Designing a nanobody against an ECF sigma factor

The surface this nanobody covers is mostly helical: a patch of leucine, valine, isoleucine and tyrosine side chains, bordered by arginines. It belongs to an ECF subfamily sigma-24 subunit of RNA polymerase from Actinomycetes, and the sequence may represent just one domain.

Target sequence: MKVPAFPPDGSGFDAFVRQSAAGLLRLGNILTLDRAAAEDLAQETLIRVGLAWPRLRADGNPVGYAQRTMTNLFLNQRRRRRPVPIGTIPEIAREDTALAAVDSTATVRRILASLPPKQRAVIALRYVADLSDDEIGRLLDCAPATVRSQLSRGLSRLRATLTTEG

Starting nanobody: QVQLQESGGGLVQAGGSLRLSCVASGRISSDTPMVWFRQAPGKERKFVAAIIFEIEIYAESVKGRFTISRDNAKNTVHLQMNSLKPEDTAVYYCHSERLGGFEAYWGKGTQVTVSS

Modelled complex:
């Protein structure tokens, strides 16, 4: 992933990007389920971190700011419209006689894509970013109990869909 | 490009145990879901177990008897199968996919036969 060269003072920012870019891309991949969209999301996130860097390096939490920024960008996009998988194959025509429960339709990616965006975000923050319920709550401006509820619902749907098709 | 290869199948008496392995030939991250399916003759392929991140999910028919685990250093996923029953007889398939794309991978399968 390339870092924009435009920041006039790279004091510490280049090191932050080198240390954080892979983790942000992994988070973006789980949020968007599309590599190109995840790269765009990570790039936009890093641009915003770079613009705020003078404040963040002084007395901020740049990792937390980046995670919050990326997650909010994703959730705001989902409220306006649903992501459309790039390069969707007309699998409906090829599976016109196939059951939706066939293994090609029971992929983990499709199940994660079917979750409400906030539930997918909570799962990604917990299991990819290794954040606690309290940390996720502060990031999303909600109570830890709300985080636990969203996580429980998302995990229940994942388990139910997989086991029903098994 | 990722290739998956299952091993560890065979013939075993009811009540016995087997350990299946699935080795990935390409680099896959710990975020990559790994799933076991099985297909008995004349039947649809069915979900057995999955490890997604650190979350383990099991079909009800195998819960308590099967355990899925991942060794990221060796790019390997295991399925420990205990208390085997004749109903567990099937070809077992390893499956993986990249969550940030549309790439999905299947192994060739390994036969498990449980005799009564």
């Amino acid at each position: 992933m390339k870092v924009p060269a435009f920041p006039p003072d790279g004091s510490g920012f280049d090191a932050f990007v080198r240390q954080s870019a892979a983790g942000l891309l992994r988070l973006g991949n789980i949020l968007t389920l599309d590599r190109a969209a995840a790269e765009d999301l990570a790039q936009e996130t890093l641009i915003r971190v770079g613009l705020a860097w003078p404040r963040l390096r002084a007395d901020g939490n740049p990792v937390g700011y980046a995670q919050r920024t990326m997650t909010n960008l994703f959730l705001n996009q989902r409220r306006r419209r649903r992501p459309v998988p790039i390069g969707t194959i007309p699998e409906i025509a090829r599976e016109d006689t196939a059951l939706a429960a066939v293994d090609s339709t029971a992929t983990v990616r499709r199940i994660l894509a079917s979750l409400p965006p906030k539930q997918r975000a909570v799962i990604a923050l917990r299991y990819v970013a290794d954040l606690s319920d309290d940390e996720i709550g502060r990031l999303l401006d909600c109570a830890p109990a709300t985080v636990r509820s969203q996580l429980s619902r998302g995990l229940s749907r994942l388990r139910a869909t997989l086991t029903t098709e098994g | 490009q990722v290739q998956l290869q299952e091993s560890g199948g065979g013939l075993v008496q009811a009540g016995g145990s087997l350990r299946l392995s699935c080795v990935a030939s390409g680099r896959i991250s710990s975020d990559t879901p790994m799933v076991w399916f099985r297909q008995a003759p004349g039947k649809e392929r069915k979900f057995v177990a999955a490890i997604i991140f650190e979350i383990e999910i099991y079909a009800e028919s195998v819960k308590g008897r099967f355990t899925i685990s991942r060794d990221n250093a060796k790019n390997t996923v295991h399925l420990q199968m205990n208390s085997l029953k004749p109903e567990d007889t099937a070809v077992y398939y390893c499956h993986s996919e990249r969550l940030g794309g549309f790439e999905a991978y299947w192994g060739k399968g390994t036969q498990v036969t449980v005799s009564s």

Residues are numbered sequentially along each chain, not by an antibody scheme. All structures and outcomes are computed rather than measured, with each effect judged by comparing predicted interfaces. Every mutant is built on, and compared with, the best design so far, called the template.

1. What happens when F102L replaces an aromatic ring in the binder's CDR3 with a smaller, branched side chain? The modelled interface improves greatly, and this mutant becomes the template. F102 rests against target R109, whereas L102 has no steady partner. The pose shifts, bringing binder F47 onto target T107 and binder I55 onto target L158. The benefit may come from this repositioning, since leucine's own contacts do not explain it.

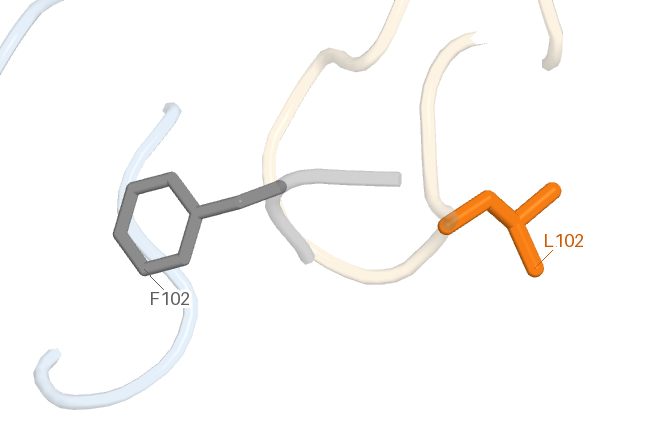
F102L, with the old binder laid onto the new pose, the old side chain gray and the new orange; target residues, blue in other close-ups, are too distant to be drawn. Each close-up shows one of several predicted models, with close polar atoms joined by dashes; some don't hold up in repeat predictions, and the text doesn't count them.

2. How does CDR3 respond to R98N together with G100F? The pair is predicted to weaken binding. Binder R98 only grazes target R109, and N98 holds no steady contact. F100 reaches target R26, I30 and V128, but the binder moves, its F53 leaving target V128 and its I55 leaving target Y127. The added ring may compete with CDR2 for room, though neither substitution is tested alone.

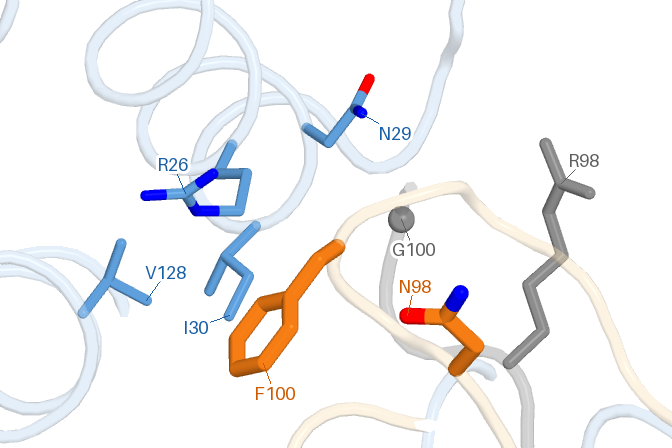
G100F and R98N with target R26, N29, I30 and V128, the old binder laid onto the new pose.

3. Does it matter if I52V trims one carbon from a CDR2 side chain? It does: the calculation disfavors this mutant. Valine keeps isoleucine's contact with target V108 and adds target L158, while binder I55 loses L158 as the pose shifts. This exchange offers no clear explanation for the result.

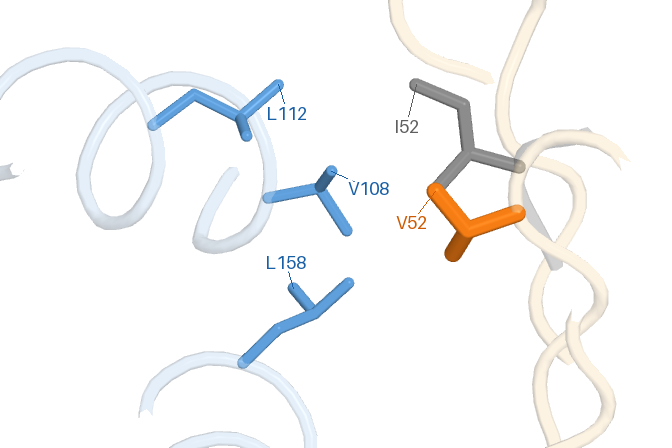
I52V beside target V108, L112 and L158.

4. What follows from combining D31V in CDR1, F53Y in CDR2 and G101S in CDR3? Affinity is expected to fall. V31 gives up the salt bridge to target R26. Y53 keeps target Y127 but trades I30 and V128 for I123, and the S101 backbone gains a hydrogen bond to target R35. The lost charge pair or a hydroxyl in nonpolar surroundings could be responsible, but their effects cannot be separated.

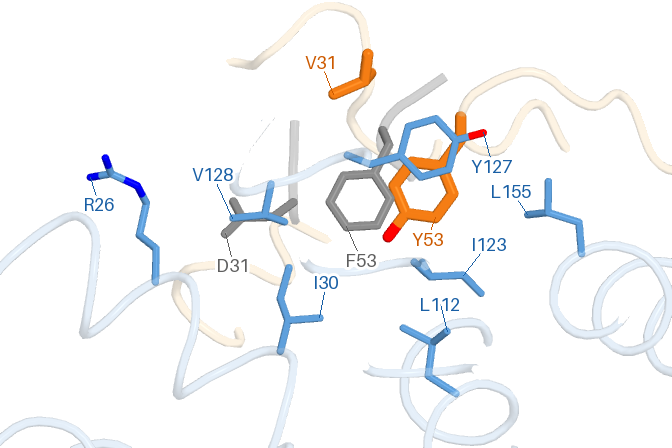
F53Y and D31V among target residues including R26, I30, I123, Y127 and V128.

5. What is the effect of L99G, which removes a CDR3 side chain? The modelled interface deteriorates. L99 lies against target R109 and L112, with a backbone hydrogen bond to R109, while G99 merely brushes target N29 in a shifted pose. Leucine probably both covers nonpolar surface and steadies the loop, jobs for which flexible glycine is poorly suited.

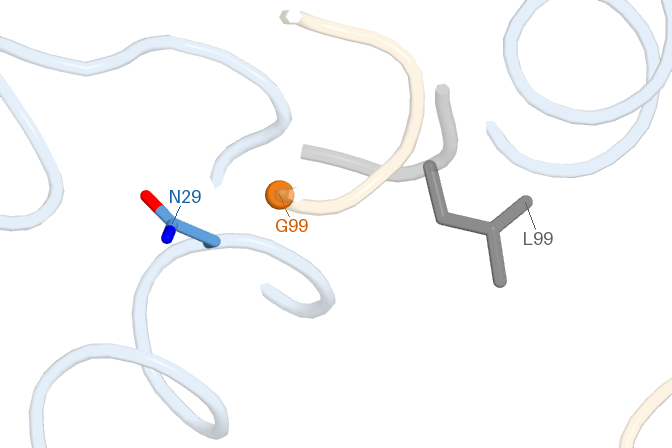
L99G near target N29, the old binder laid onto the new pose.

6. Can the interface tell isomers apart, as with I55L in CDR2? Yes, the substitution is predicted to weaken binding. I55 spans target Y127, L155 and L158, but L55 retains only L155. Both side chains are equally large and similarly hydrophobic, so branch position seems to matter in this template.

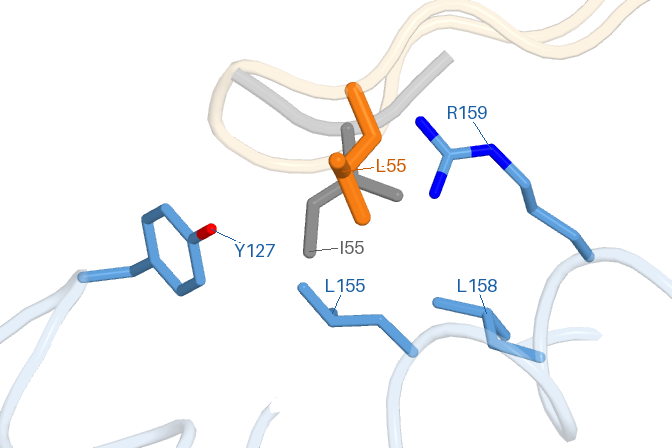
I55L with target Y127, L155, L158 and R159.

7. How does shortening another CDR2 side chain, with I57A, turn out? It is disfavored by the calculation. I57 only skims target V108 and L158, and A57 actually gains contact with target L162. The cost may be indirect: the binder resettles, and its F53 and I55 part from target V128 and Y127, respectively.

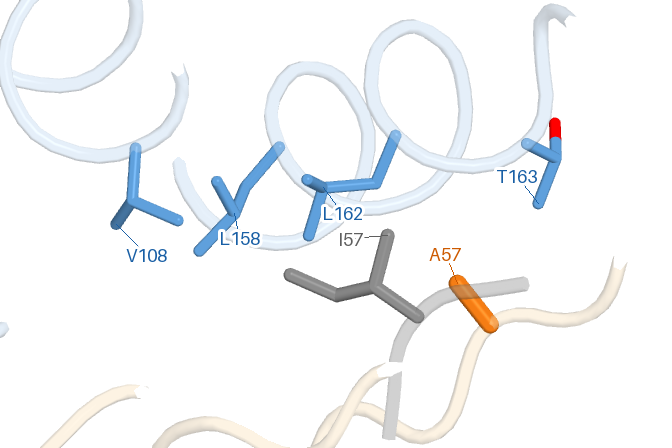
I57A with target V108, L158, L162 and T163.

8. What if F53M puts a flexible nonpolar chain in place of a CDR2 ring? Expected affinity drops sharply. F53 sits among target I30, Y127 and V128, and methionine keeps the latter two but misses I30. Hydrophobicity alone appears insufficient here, and a broad, rigid ring probably fills the site better.

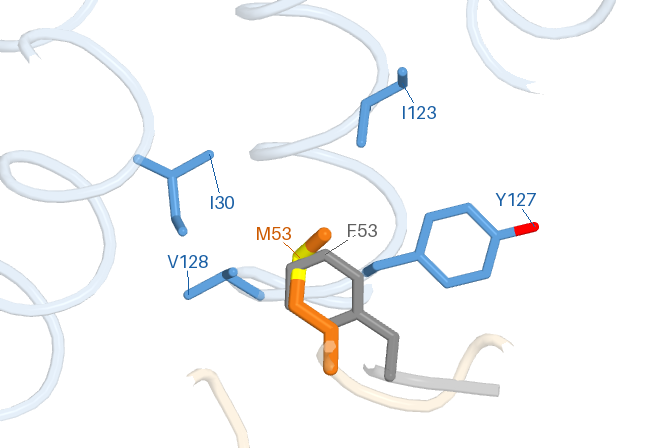
F53M with target I30, I123, Y127 and V128.

9. What comes of I55L when it is joined by G101E and A104D, two acidic substitutions in CDR3? The combination is predicted to strengthen binding, and all three enter the template. E101 forms a salt bridge with target R26, which binder D31 releases, and a backbone hydrogen bond to target R35. D104 pairs with target R109. The glycine and alanine they replace made little or no contact. L55 keeps target L155 and exchanges Y127 and L158 for R159. Because I55L alone was disfavored, matching acids to the bordering arginines is the likelier source of the gain, though neither acid is isolated.

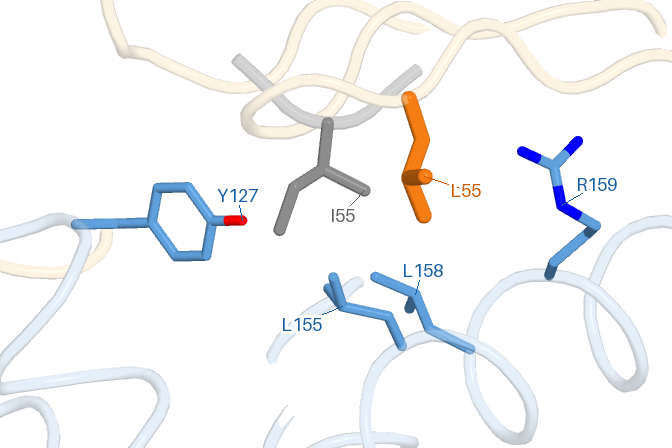
I55L in this triple mutant, with target Y127, L155, L158 and R159.

10. How does the binder fare with F53D in CDR2 and L102Y in CDR3? The modelled interface deteriorates severely, and no reliable pose emerges. In the current template, F53 nestles against target I123, Y127 and L158, while L102 now meets target N29, L33, D34, R35 and R109. Burying aspartate in a nonpolar site is probably costly, and tyrosine may crowd the leucine's niche. Either could account for the result.

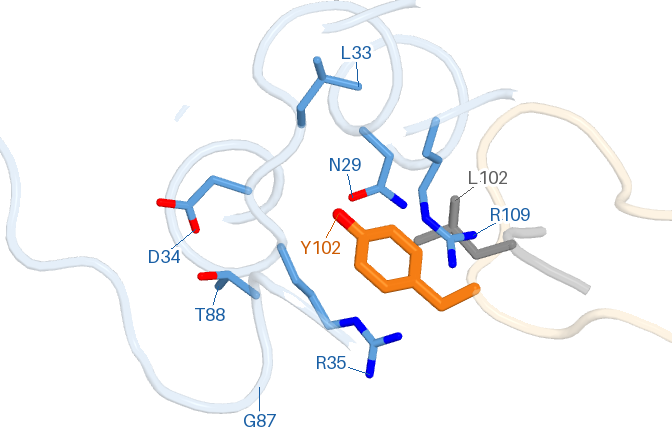
L102Y with target residues including N29, L33, D34, R35 and R109.

11. Where do I52N in CDR2 and E97G in CDR3 lead? The calculation strongly disfavors them and cannot place the binder with confidence. Template I52 touches target V108 and L158, poor partners for a polar amide. Binder E97 hydrogen-bonds to the backbone of target V108 and R109 and forms a salt bridge with R109. Glycine has no side chain to do this, so a lost anchor is plausible, although I52N may share the blame.

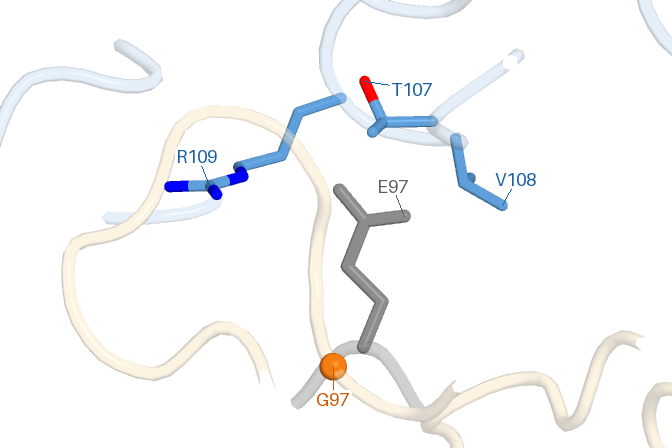
E97G with target T107, V108 and R109, the mutant laid onto the earlier design's pose.

12. Does removing a CDR1 charge with D31A make a difference? Predicted binding stays about the same, and the template is retained. D31 has already lost its salt bridge here and only grazes target Y127. A31 is similarly peripheral to target R26, Y127 and V128, so there seems to be little to lose.

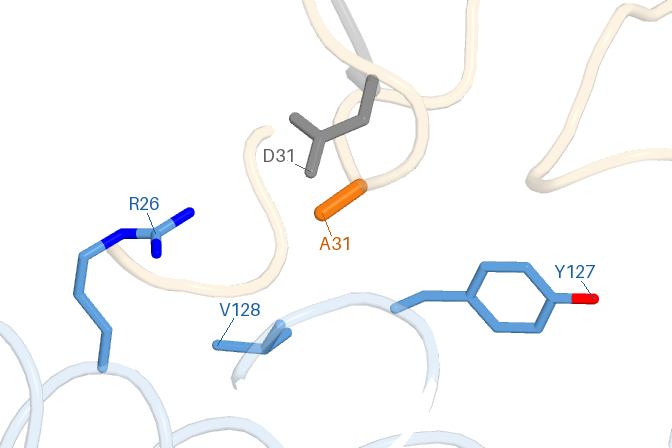
D31A near target R26, Y127 and V128.

13. What about P33G in CDR1 with L102I in CDR3? The calculation shows no real preference, so neither is kept. G33 lacks proline's contact with target V108. I102 occupies the same niche as leucine, keeping the backbone hydrogen bond to target R35 but not that to R109. Binder D31 regains its salt bridge with target R26, and such gains may offset the losses.

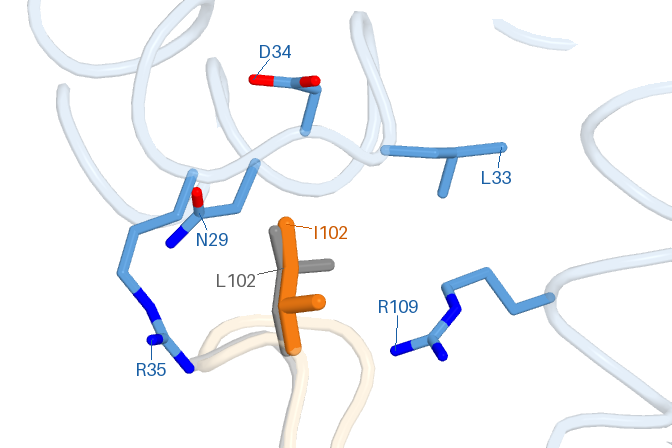
L102I with target N29, L33, D34, R35 and R109.

14. How does I57A behave in CDR2 of the present template? This time expected affinity is essentially unchanged, and isoleucine stays. Both side chains contact target R159 and L162, while binder L55 slides from target L155 to L158. The contrast with the earlier I57A mutant suggests that the value of bulk here depends on the pose and the neighbors.

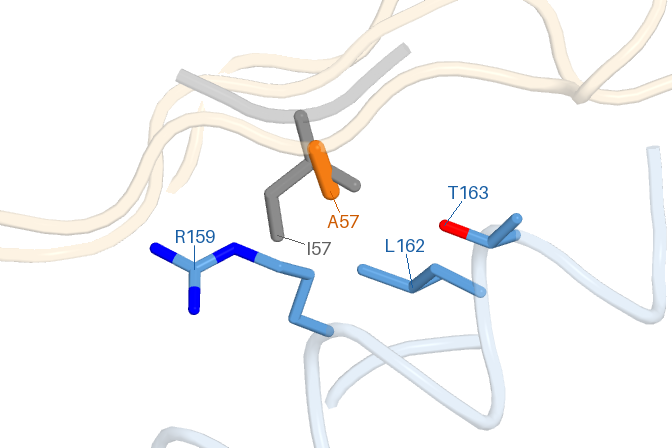
I57A with target R159, L162 and T163.

15. What does E54D, which shortens an acidic CDR2 side chain, do? The modelled interface neither improves nor deteriorates appreciably, and the template stands. Either acid leans on target Y127 and hydrogen-bonds to it, so glutamate's extra reach appears unnecessary.

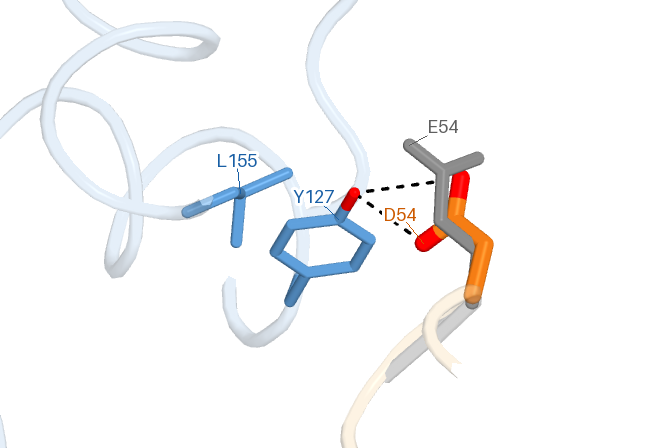
E54D beside target Y127 and L155.

16. What results from two alanines, P33A in CDR1 and G100A in CDR3? They are expected to enhance affinity, and both join the template. A33 preserves the contact with target V108. A100 keeps glycine's backbone hydrogen bond to target N29 and adds contacts with target R26 and V128. Elsewhere, binder D31 pairs with target R26 again and binder H95 bonds to the backbone of target T105, although binder I52 withdraws from target V108 and L158. A methyl group at binder position 100 may fit where the earlier ring was too bulky, but P33A could also contribute.

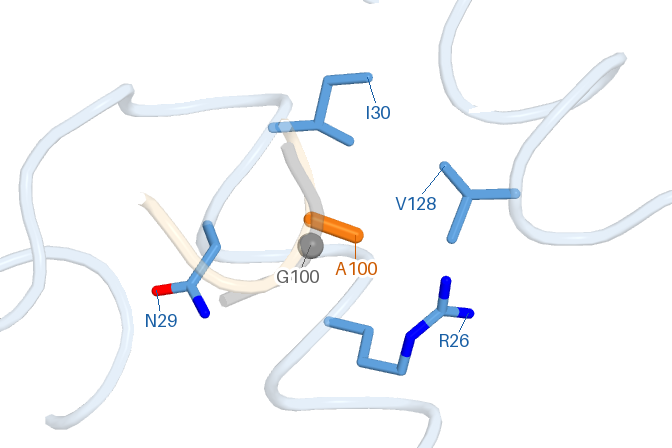
G100A with target R26, N29, I30 and V128.

17. How do S29Y in CDR1 and I52M and I57W in CDR2 act together? They are predicted to weaken binding greatly. Binder Y29, like serine, hardly reaches target R26, and M52 gains target V108. W57, however, keeps only target R159, losing L158 and L162, and the binder's E56 backbone loses its hydrogen bond to R159. Tryptophan may pry CDR2 away from this helix, though it is not tested alone.

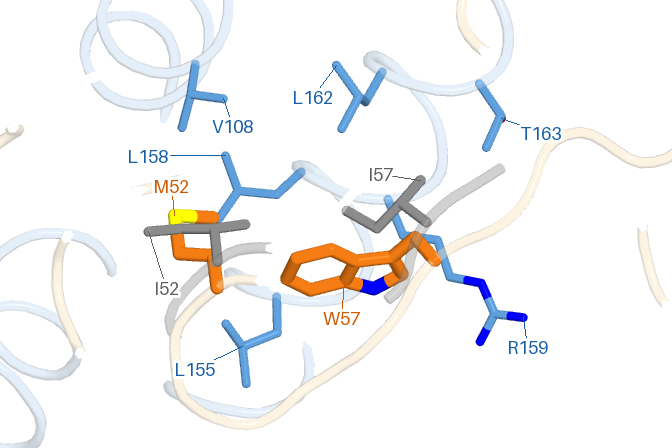
I57W and I52M with target V108, L155, L158, R159, L162 and T163.

The best design overall is mutant 16, carrying P33A, I55L, G100A, G101E, F102L and A104D. The calculation favors it strongly over the starting nanobody and models its interface with confidence.

Final nanobody: QVQLQESGGGLVQAGGSLRLSCVASGRISSDTAMVWFRQAPGKERKFVAAIIFELEIYAESVKGRFTISRDNAKNTVHLQMNSLKPEDTAVYYCHSERLAELEDYWGKGTQVTVSS

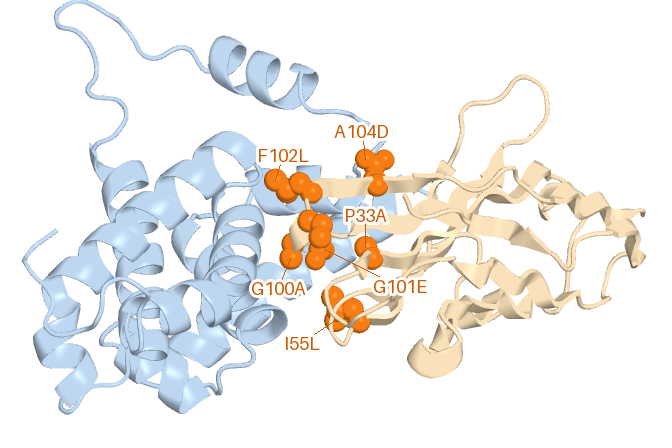
The whole final complex, with the target pale blue, the binder pale orange and side chains that differ from the start as orange spheres.

Against this target, the predictions favor a largely nonpolar CDR2 face. Binder F53 supplies an unsubstituted aromatic ring for target I123, Y127, L155 and L158, while binder L55, I57 and framework F47 follow the target helix from L155 onward.

In CDR3, they favor an acid at position 97 to meet the target backbone around V108, leucine at 99, a small residue at 100, and leucine or isoleucine at 102. Acids at 101 and 104 are favored as part of a combination. E101 has the clearer role, keeping its salt bridge to target R26, whereas D104 ends up near the like-charged target D103.

Binder positions 31, 33, 54 and 57 tolerate smaller side chains once those acids are present. The predictions argue against replacing F53, stripping L99 or shortening I52 and, less certainly because the substitutions come in groups, against removing E97 or placing large rings at 57 or 100. Aromatic side chains at 102 are also disfavored.